Engineer: The target is the putative pterin-4-alpha-carbinolamine dehydratase from Corynebacterium tapiri.

Target sequence: MPPRLRGMTAEDLGAFEEVDGLLVADFETTDFNQGVKFVVAIGEAADKADHHPDVLLAYNSVTVTLKSHDVDAITSRDHRMARTITELHSAL

Starting minibinder: QNKYEEAYEILKLLLSSNLSKFSLKELEMLFSQVAQAFEKAIEEGLSKKDADIFINTVEEKYKEISKYLSEKQKKIFKALIEDLKEIRN

A model of the two together, with the target as the first chain:
């Protein structure tokens, strides 16, 4: 009998959801400057991991999109970055 | 149970599965769970020796089956291996 694989959970994806083959999260922020600080933290984590999301900074939100451009698929690195970014937001 | 049991259970699943028959979605789910369980084990004190054994075991599985994998499956598998090495560091 083949082993069973459990489905993905909120623990696996953090604040991200899969939309059309991408991981997407929309993070609420209190003001524009908190968004700028959040984007800086995302940038530092992305450079450390050598894995970079697309980021949209708006007045009271930051929208983050992840995929692995090399493989046109979602990888374990995408899922791990999603959890890292979720934690960065919760620490603001 | 054992505090590293989740990591070794998911590793066992990886080793016992016919990965070439997995859909890309099934591989994405499995590999994310492997990396997450490995990361948790590292955080909970898994030794460097055992971390290296875990990584080597995954690498040996890749070497064994890579000729049966599609190009997308290979890339996702290699991305897992690189992710595990980053987690260890």

Analyst: Nothing here is measured in a lab; structures and outcomes alike are computed predictions.

Engineer: How does the binder replacement M29N compare with the starting design, our first parent?

Analyst: It probably matches the parent, which stays. Like methionine, asparagine at this helix 2 position rests against target L5 and M8. It adds a hydrogen bond to the backbone of target R6, while binder K75 loses one to the backbone of target D70.

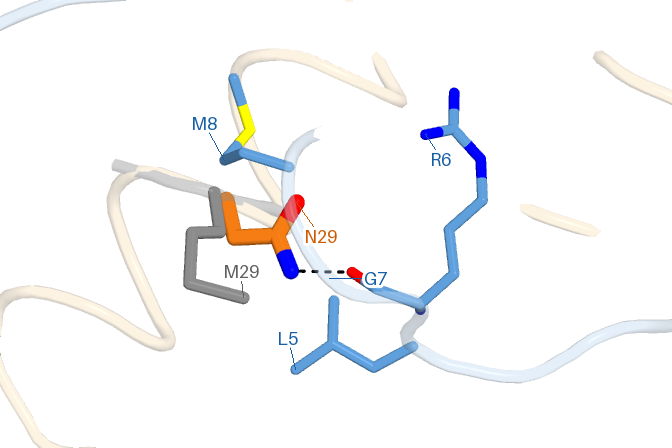
M29N is shown near target L5, R6 and M8, with the old side chain gray, the new one orange and target residues blue. The close-ups each come from a single predicted structure, whose polar contacts are dashed; the description keeps to bonds found in a majority of the models.

Engineer: Weaker or stronger: the binder with L30E+S32Y+E39Y?

Analyst: Far weaker, by prediction. In the parent, these helix 2 residues respectively touch target L5, hydrogen-bond to target H79 and form a salt bridge with target R83. The variant cannot be placed reliably, so crowding by tyrosine or charge beside a leucine are only possible causes.

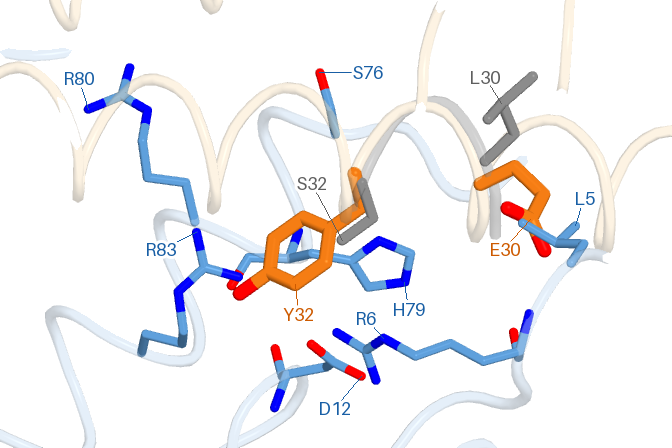
S32Y and L30E are overlaid on the parent's pose near target L5, S76 and H79.

Engineer: Claim: the L13R variant and the parent bind about equally. True or false?

Analyst: False; the variant is predicted to bind worse. Binder L13, in helix 1, lies against target L5. A charged side chain may suit that nonpolar neighbour poorly, though where the arginine sits is uncertain.

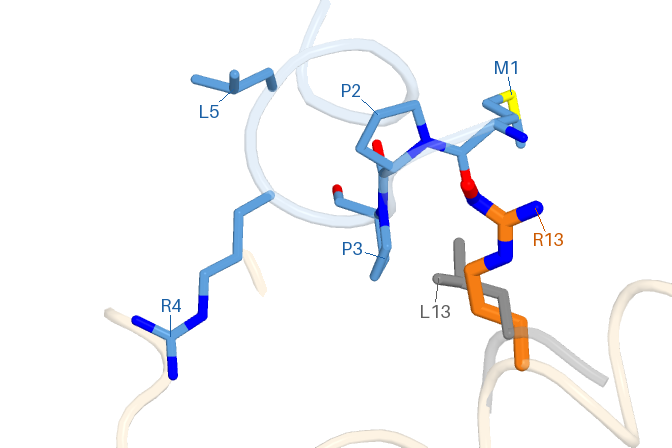
L13R appears beside target residues M1 through L5.

Engineer: Is binding preserved with M29S+L30F+Q33W?

Analyst: No, predicted binding is reduced. The original helix 2 residues together cover target L5, R6 and M8, with binder Q33 hydrogen-bonding to that arginine's backbone. No dependable arrangement emerges for the variant, and no single replacement can be blamed.

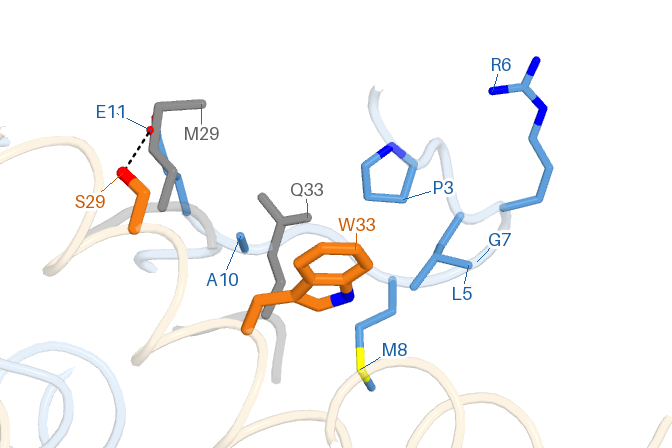
M29S and Q33W are drawn with target L5, R6 and M8.

Engineer: What is the net effect of E28I?

Analyst: A net loss in predicted binding. Binder E28, in helix 2, sits near the like-charged target E18, but also leans on target I74 and hydrogen-bonds to its backbone. Isoleucine's side chain cannot make that bond, which may explain the loss, although the variant's placement is unclear.

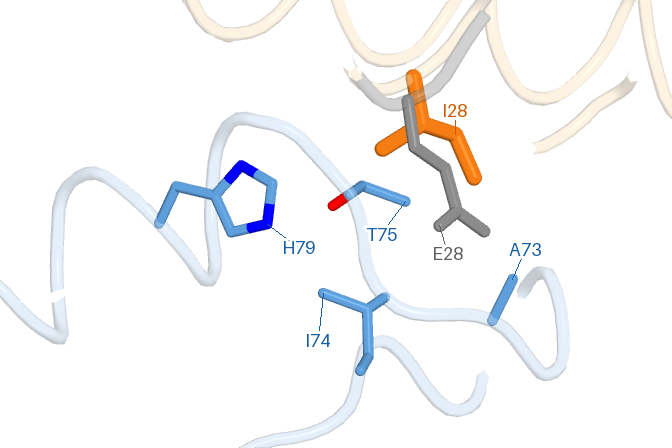
E28I is shown near target A73, I74 and T75.

Engineer: How does M29N+S32G+A79V compare with the parent?

Analyst: It probably outperforms the parent, and takes its place. Binder N29 still touches target M8, while G32 gives up serine's hydrogen bond to target H79. In helix 4, V79 reaches target R77 as well as T75, which alanine already touched. Elsewhere, binder E39, K72 and E82 gain contacts with target R80, D72 and R77 respectively. M29N alone changes little, so the gain may come from extra room at 32, fuller packing at 79, or the combination.

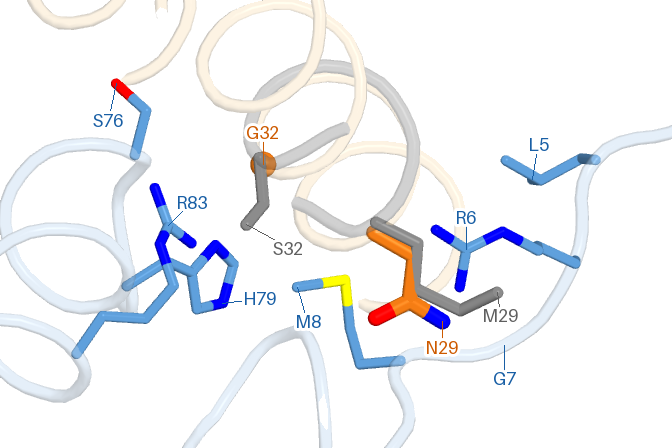
M29N and S32G appear with target M8, S76 and H79.

Engineer: Weaker or stronger with Q36V?

Analyst: Far stronger in the prediction, so this becomes the parent. Glutamine in helix 2 hydrogen-bonds to target D12 and touches target R83; valine instead settles against target H79 and R80. Binder A35 now meets target R80, and binder K40 and E43 reach target R83, although contacts with target L5 and R6 are lost. A compact nonpolar side chain seems to seat this helix better against the target's helix.

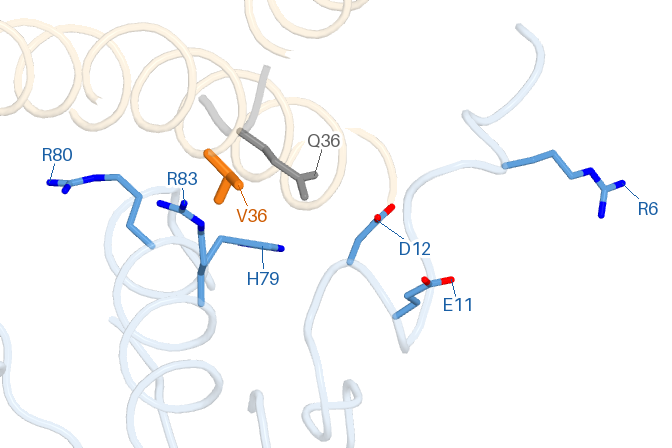
Q36V is drawn among target D12, H79, R80 and R83.

Engineer: Claim: the Q33G variant and the parent bind about equally. True or false?

Analyst: True, as modelled, and the parent stays. Glycine drops glutamine's contact with target M8, while binder D83 gains packing against target R80. The side chain at 33 appears dispensable in this parent.

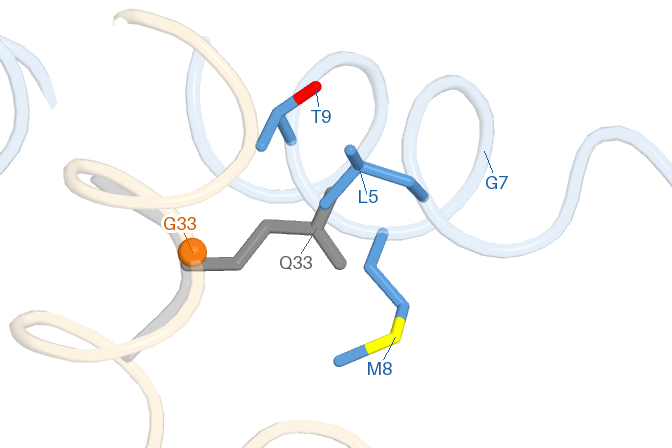
Q33G is shown beside target L5 and M8.

Engineer: Is binding preserved with A35I+E82Q+E86D?

Analyst: No, it is predicted to fall sharply. Binder I35 touches target S76 as well as R80, but binder V36 loses its packing against target H79 and R80. In helix 4, Q82 has no lasting contact, and the shorter D86 loses the salt bridge to target R77. Bulk at 35 may wedge the helices apart, though this round doesn't isolate it.

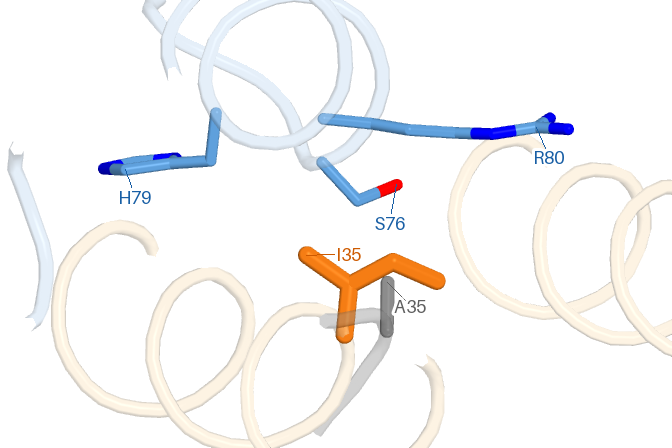
A35I appears with target S76, H79 and R80.

Engineer: What is the net effect of N2S+E28Q+E86K?

Analyst: Essentially none is predicted, so the parent stays. Binder position 2, in a loop, makes no stable contact either way. Q28 keeps the hydrogen bond to the backbone of target I74, suggesting that this bond matters more than the charge. K86 trades the salt bridge with target R77 for a hydrogen bond to the backbone of target A49.

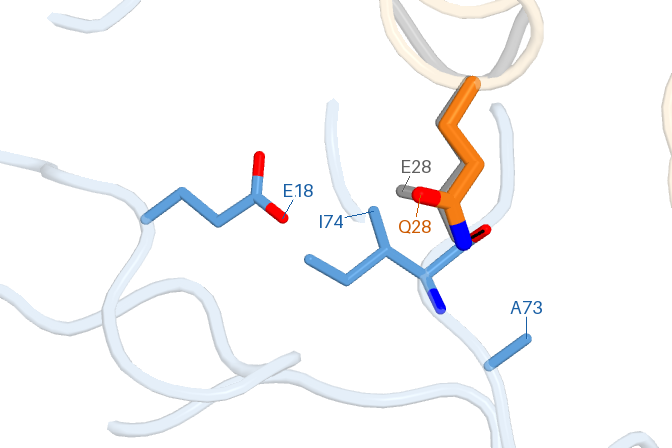
E28Q is drawn near target E18, A73 and I74.

Engineer: How does K72R+D83G+E86M fare against the parent?

Analyst: It probably underperforms by a wide margin. In the parent's helix 4, K72, D83 and E86 form salt bridges with target D72, R80 and R77 respectively, and D83 hydrogen-bonds to target S76. Removing both acids plausibly leaves those arginines short of partners, but there is no trustworthy pose to confirm it.

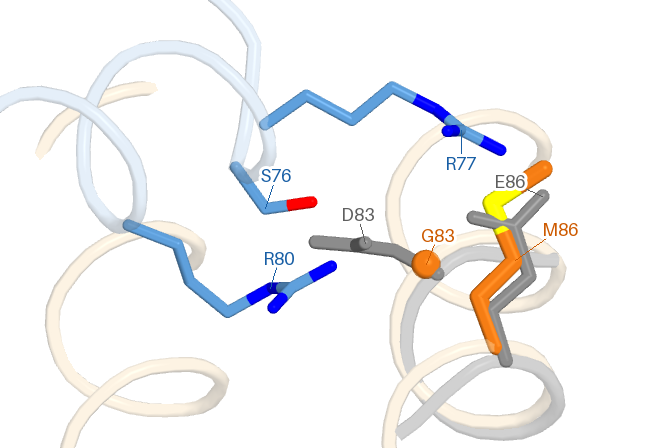
D83G and E86M are overlaid on the parent's pose beside target S76, R77 and R80.

Engineer: Weaker or stronger with I10V+K25S+L27V?

Analyst: Stronger, by prediction, and all three carry forward. In helix 2, serine at 25 hydrogen-bonds to target E18, replacing lysine's salt bridge and packing. Binder positions 10, in helix 1, and 27, in helix 2, have no persistent target contact before or after. The contacts don't explain this gain.

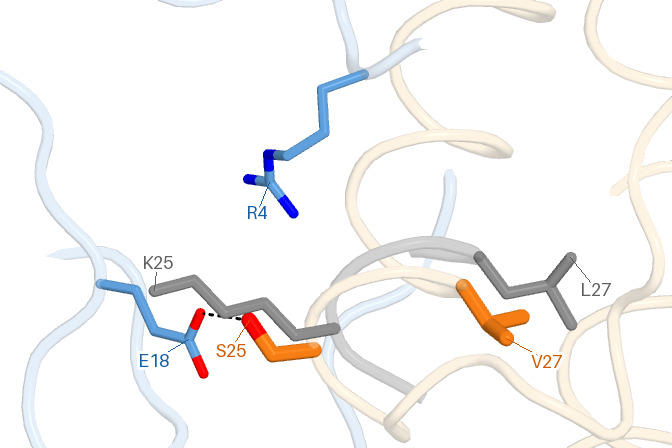
K25S and L27V are shown with target R4 and E18.

Engineer: Claim: Q33E+A35V+V79D leaves binding about the same. True or false?

Analyst: False; the variant is expected to bind far worse, and its placement is unresolved. The parent's Q33 only grazes target L5 and M8, but its A35 rests on target R80 and its V79 on target T75 and R77. Burying a charge at 79 or adding bulk at 35 could each be costly.

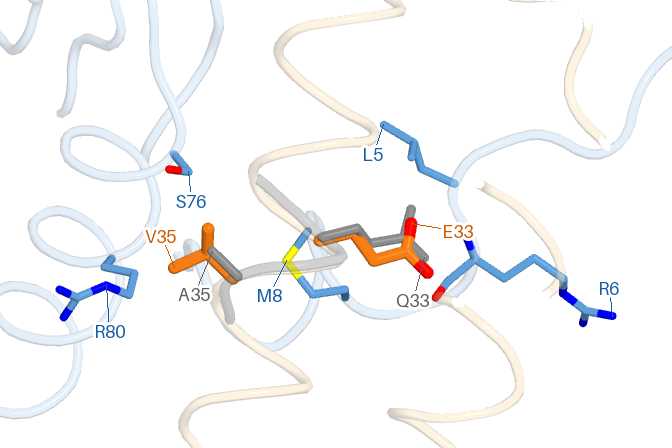
Q33E and A35V are laid onto the parent's pose near target L5, M8 and R80.

Engineer: Is binding preserved with L30V+D83N+I87Q?

Analyst: No, computed binding is greatly reduced. The parent's L30 hardly reaches target L5, whereas its D83 pairs with target R77 and R80, and its I87 lies against that same R80. Losing the charge at 83 or the nonpolar surface at 87 may be responsible, though the new contacts cannot be read reliably.

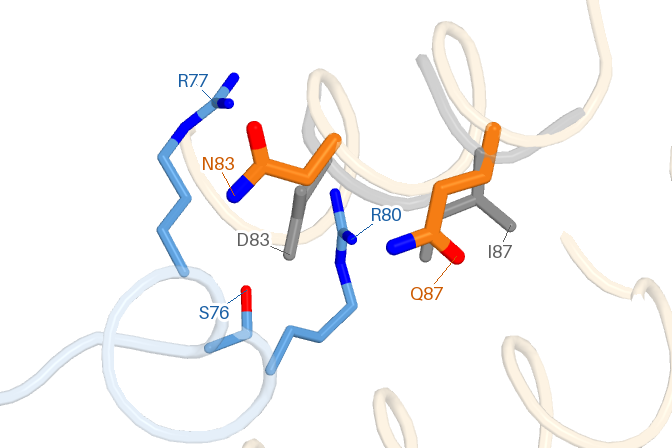
D83N and I87Q are superimposed on the parent's pose beside target S76, R77 and R80.

Engineer: What is the net effect of L13F+I76V+E82S?

Analyst: No clear change in predicted binding, and the parent stays. Phenylalanine at 13 touches target M1, P2 and L5 instead of P3. In helix 4, the smaller V76 loosens contact with target T75, and S82 gives up a marginal contact with target R77. These changes may be minor or may offset each other.

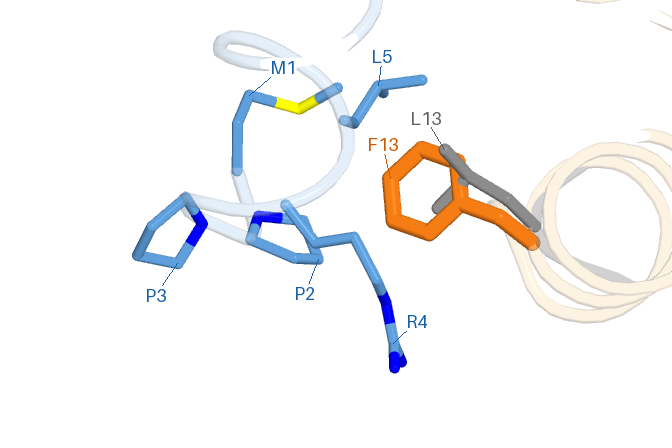
L13F appears alongside target residues M1 through L5.

Engineer: How does E26W+E28I+V36Q compare with the parent?

Analyst: It probably falls far short. In helix 2, W26 gains packing against target P2, P3 and L5, but I28 loses the hydrogen bond to target I74. Q36 leaves target H79 and R80 for its earlier contacts with target D12 and R83. Both I28 and Q36 fare worse in earlier single comparisons, making them the likely causes.

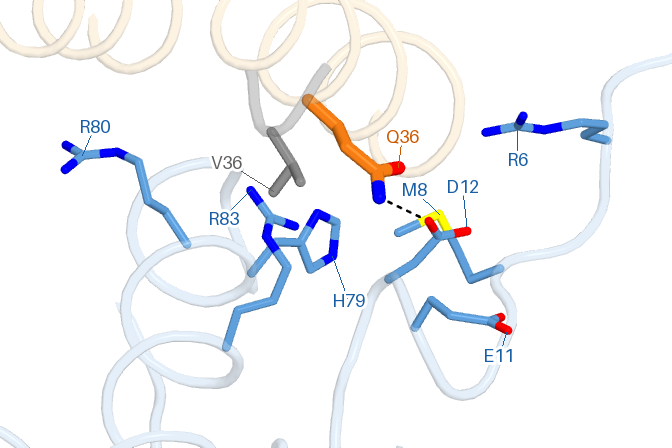
V36Q is drawn among target D12, H79, R80 and R83.

Engineer: Weaker or stronger with L13I+E28R+K75M?

Analyst: Far weaker, as modelled. Binder R28 forms a salt bridge with target E18 but loses the hydrogen bond to the backbone of target I74. Position 13 shifts from target P3 to R4, and M75 keeps lysine's contact with target V71. The lost bond fits the other results at 28, though the accompanying replacements may contribute.

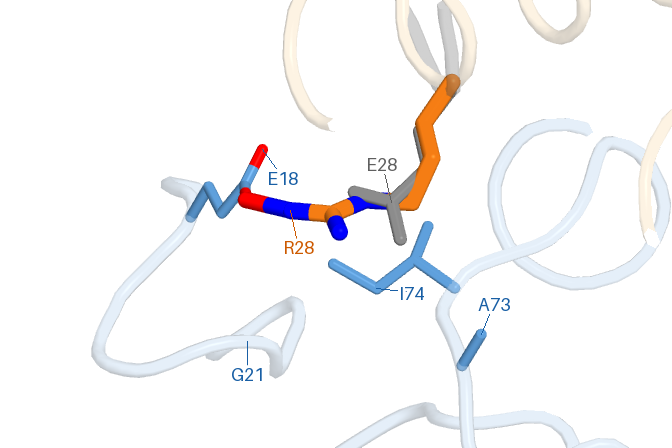
E28R is shown near target E18 and I74.

Engineer: Claim: the E6R+E26R+D83E variant and the parent bind about equally. True or false?

Analyst: False; predicted binding is far worse, with no reliable placement. The parent's E6, in helix 1, sits near the like-charged target D12, and its E26 just brushes target R4. Glutamate at 83 keeps the charge but may be too long for aspartate's contacts with target S76, R77 and R80. The added arginines could also be repelled by this arginine-rich site.

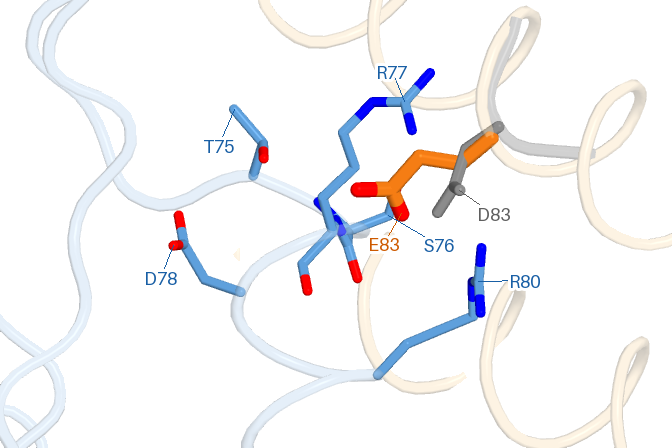
D83E is overlaid on the parent's pose near target S76, R77 and R80.

Engineer: Which design is best overall?

Analyst: The one carrying I10V+K25S+L27V+M29N+S32G+Q36V+A79V. It is predicted to bind far better than the start, with a confidently modelled interface.

Final sequence: QNKYEEAYEVLKLLLSSNLSKFSLSEVENLFGQVAVAFEKAIEEGLSKKDADIFINTVEEKYKEISKYLSEKQKKIFKVLIEDLKEIRN

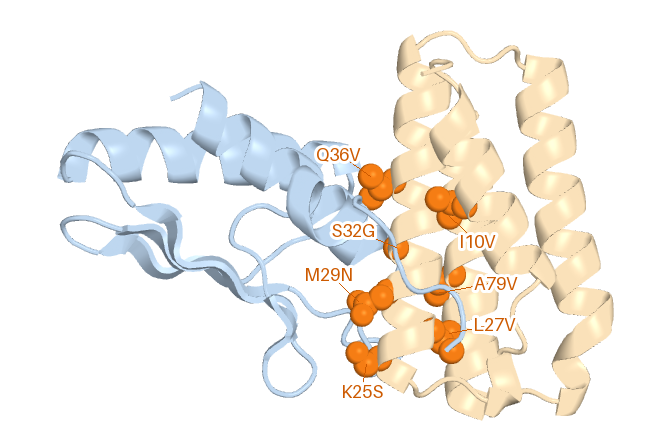
The whole final complex shows the target in pale blue, the binder in pale orange and side chains differing from the start as orange spheres.

Engineer: What does this target want from a binder?

Analyst: The predictions favor compact nonpolar side chains against the target's stretch from T75 to R80, with acids nearby to meet its arginines. Binder V36 has the clearest support; G32, A35, V79 and I87 are supported only by combined replacements. Binder D83 pairs with target R77 and R80, and every variant changing it does far worse, though always alongside other changes. Binder E39 and E43 engage target R83. At binder position 28, the predictions favor glutamate or glutamine, which hydrogen-bond to the backbone of target I74.

Binder positions 29, 33, 82 and 86 tolerate some change. The predictions disfavor arginine at 13, isoleucine at 28 and glutamine at 36, and, less certainly, arginine at 28, added bulk at 32 or 35, and an acid at 79.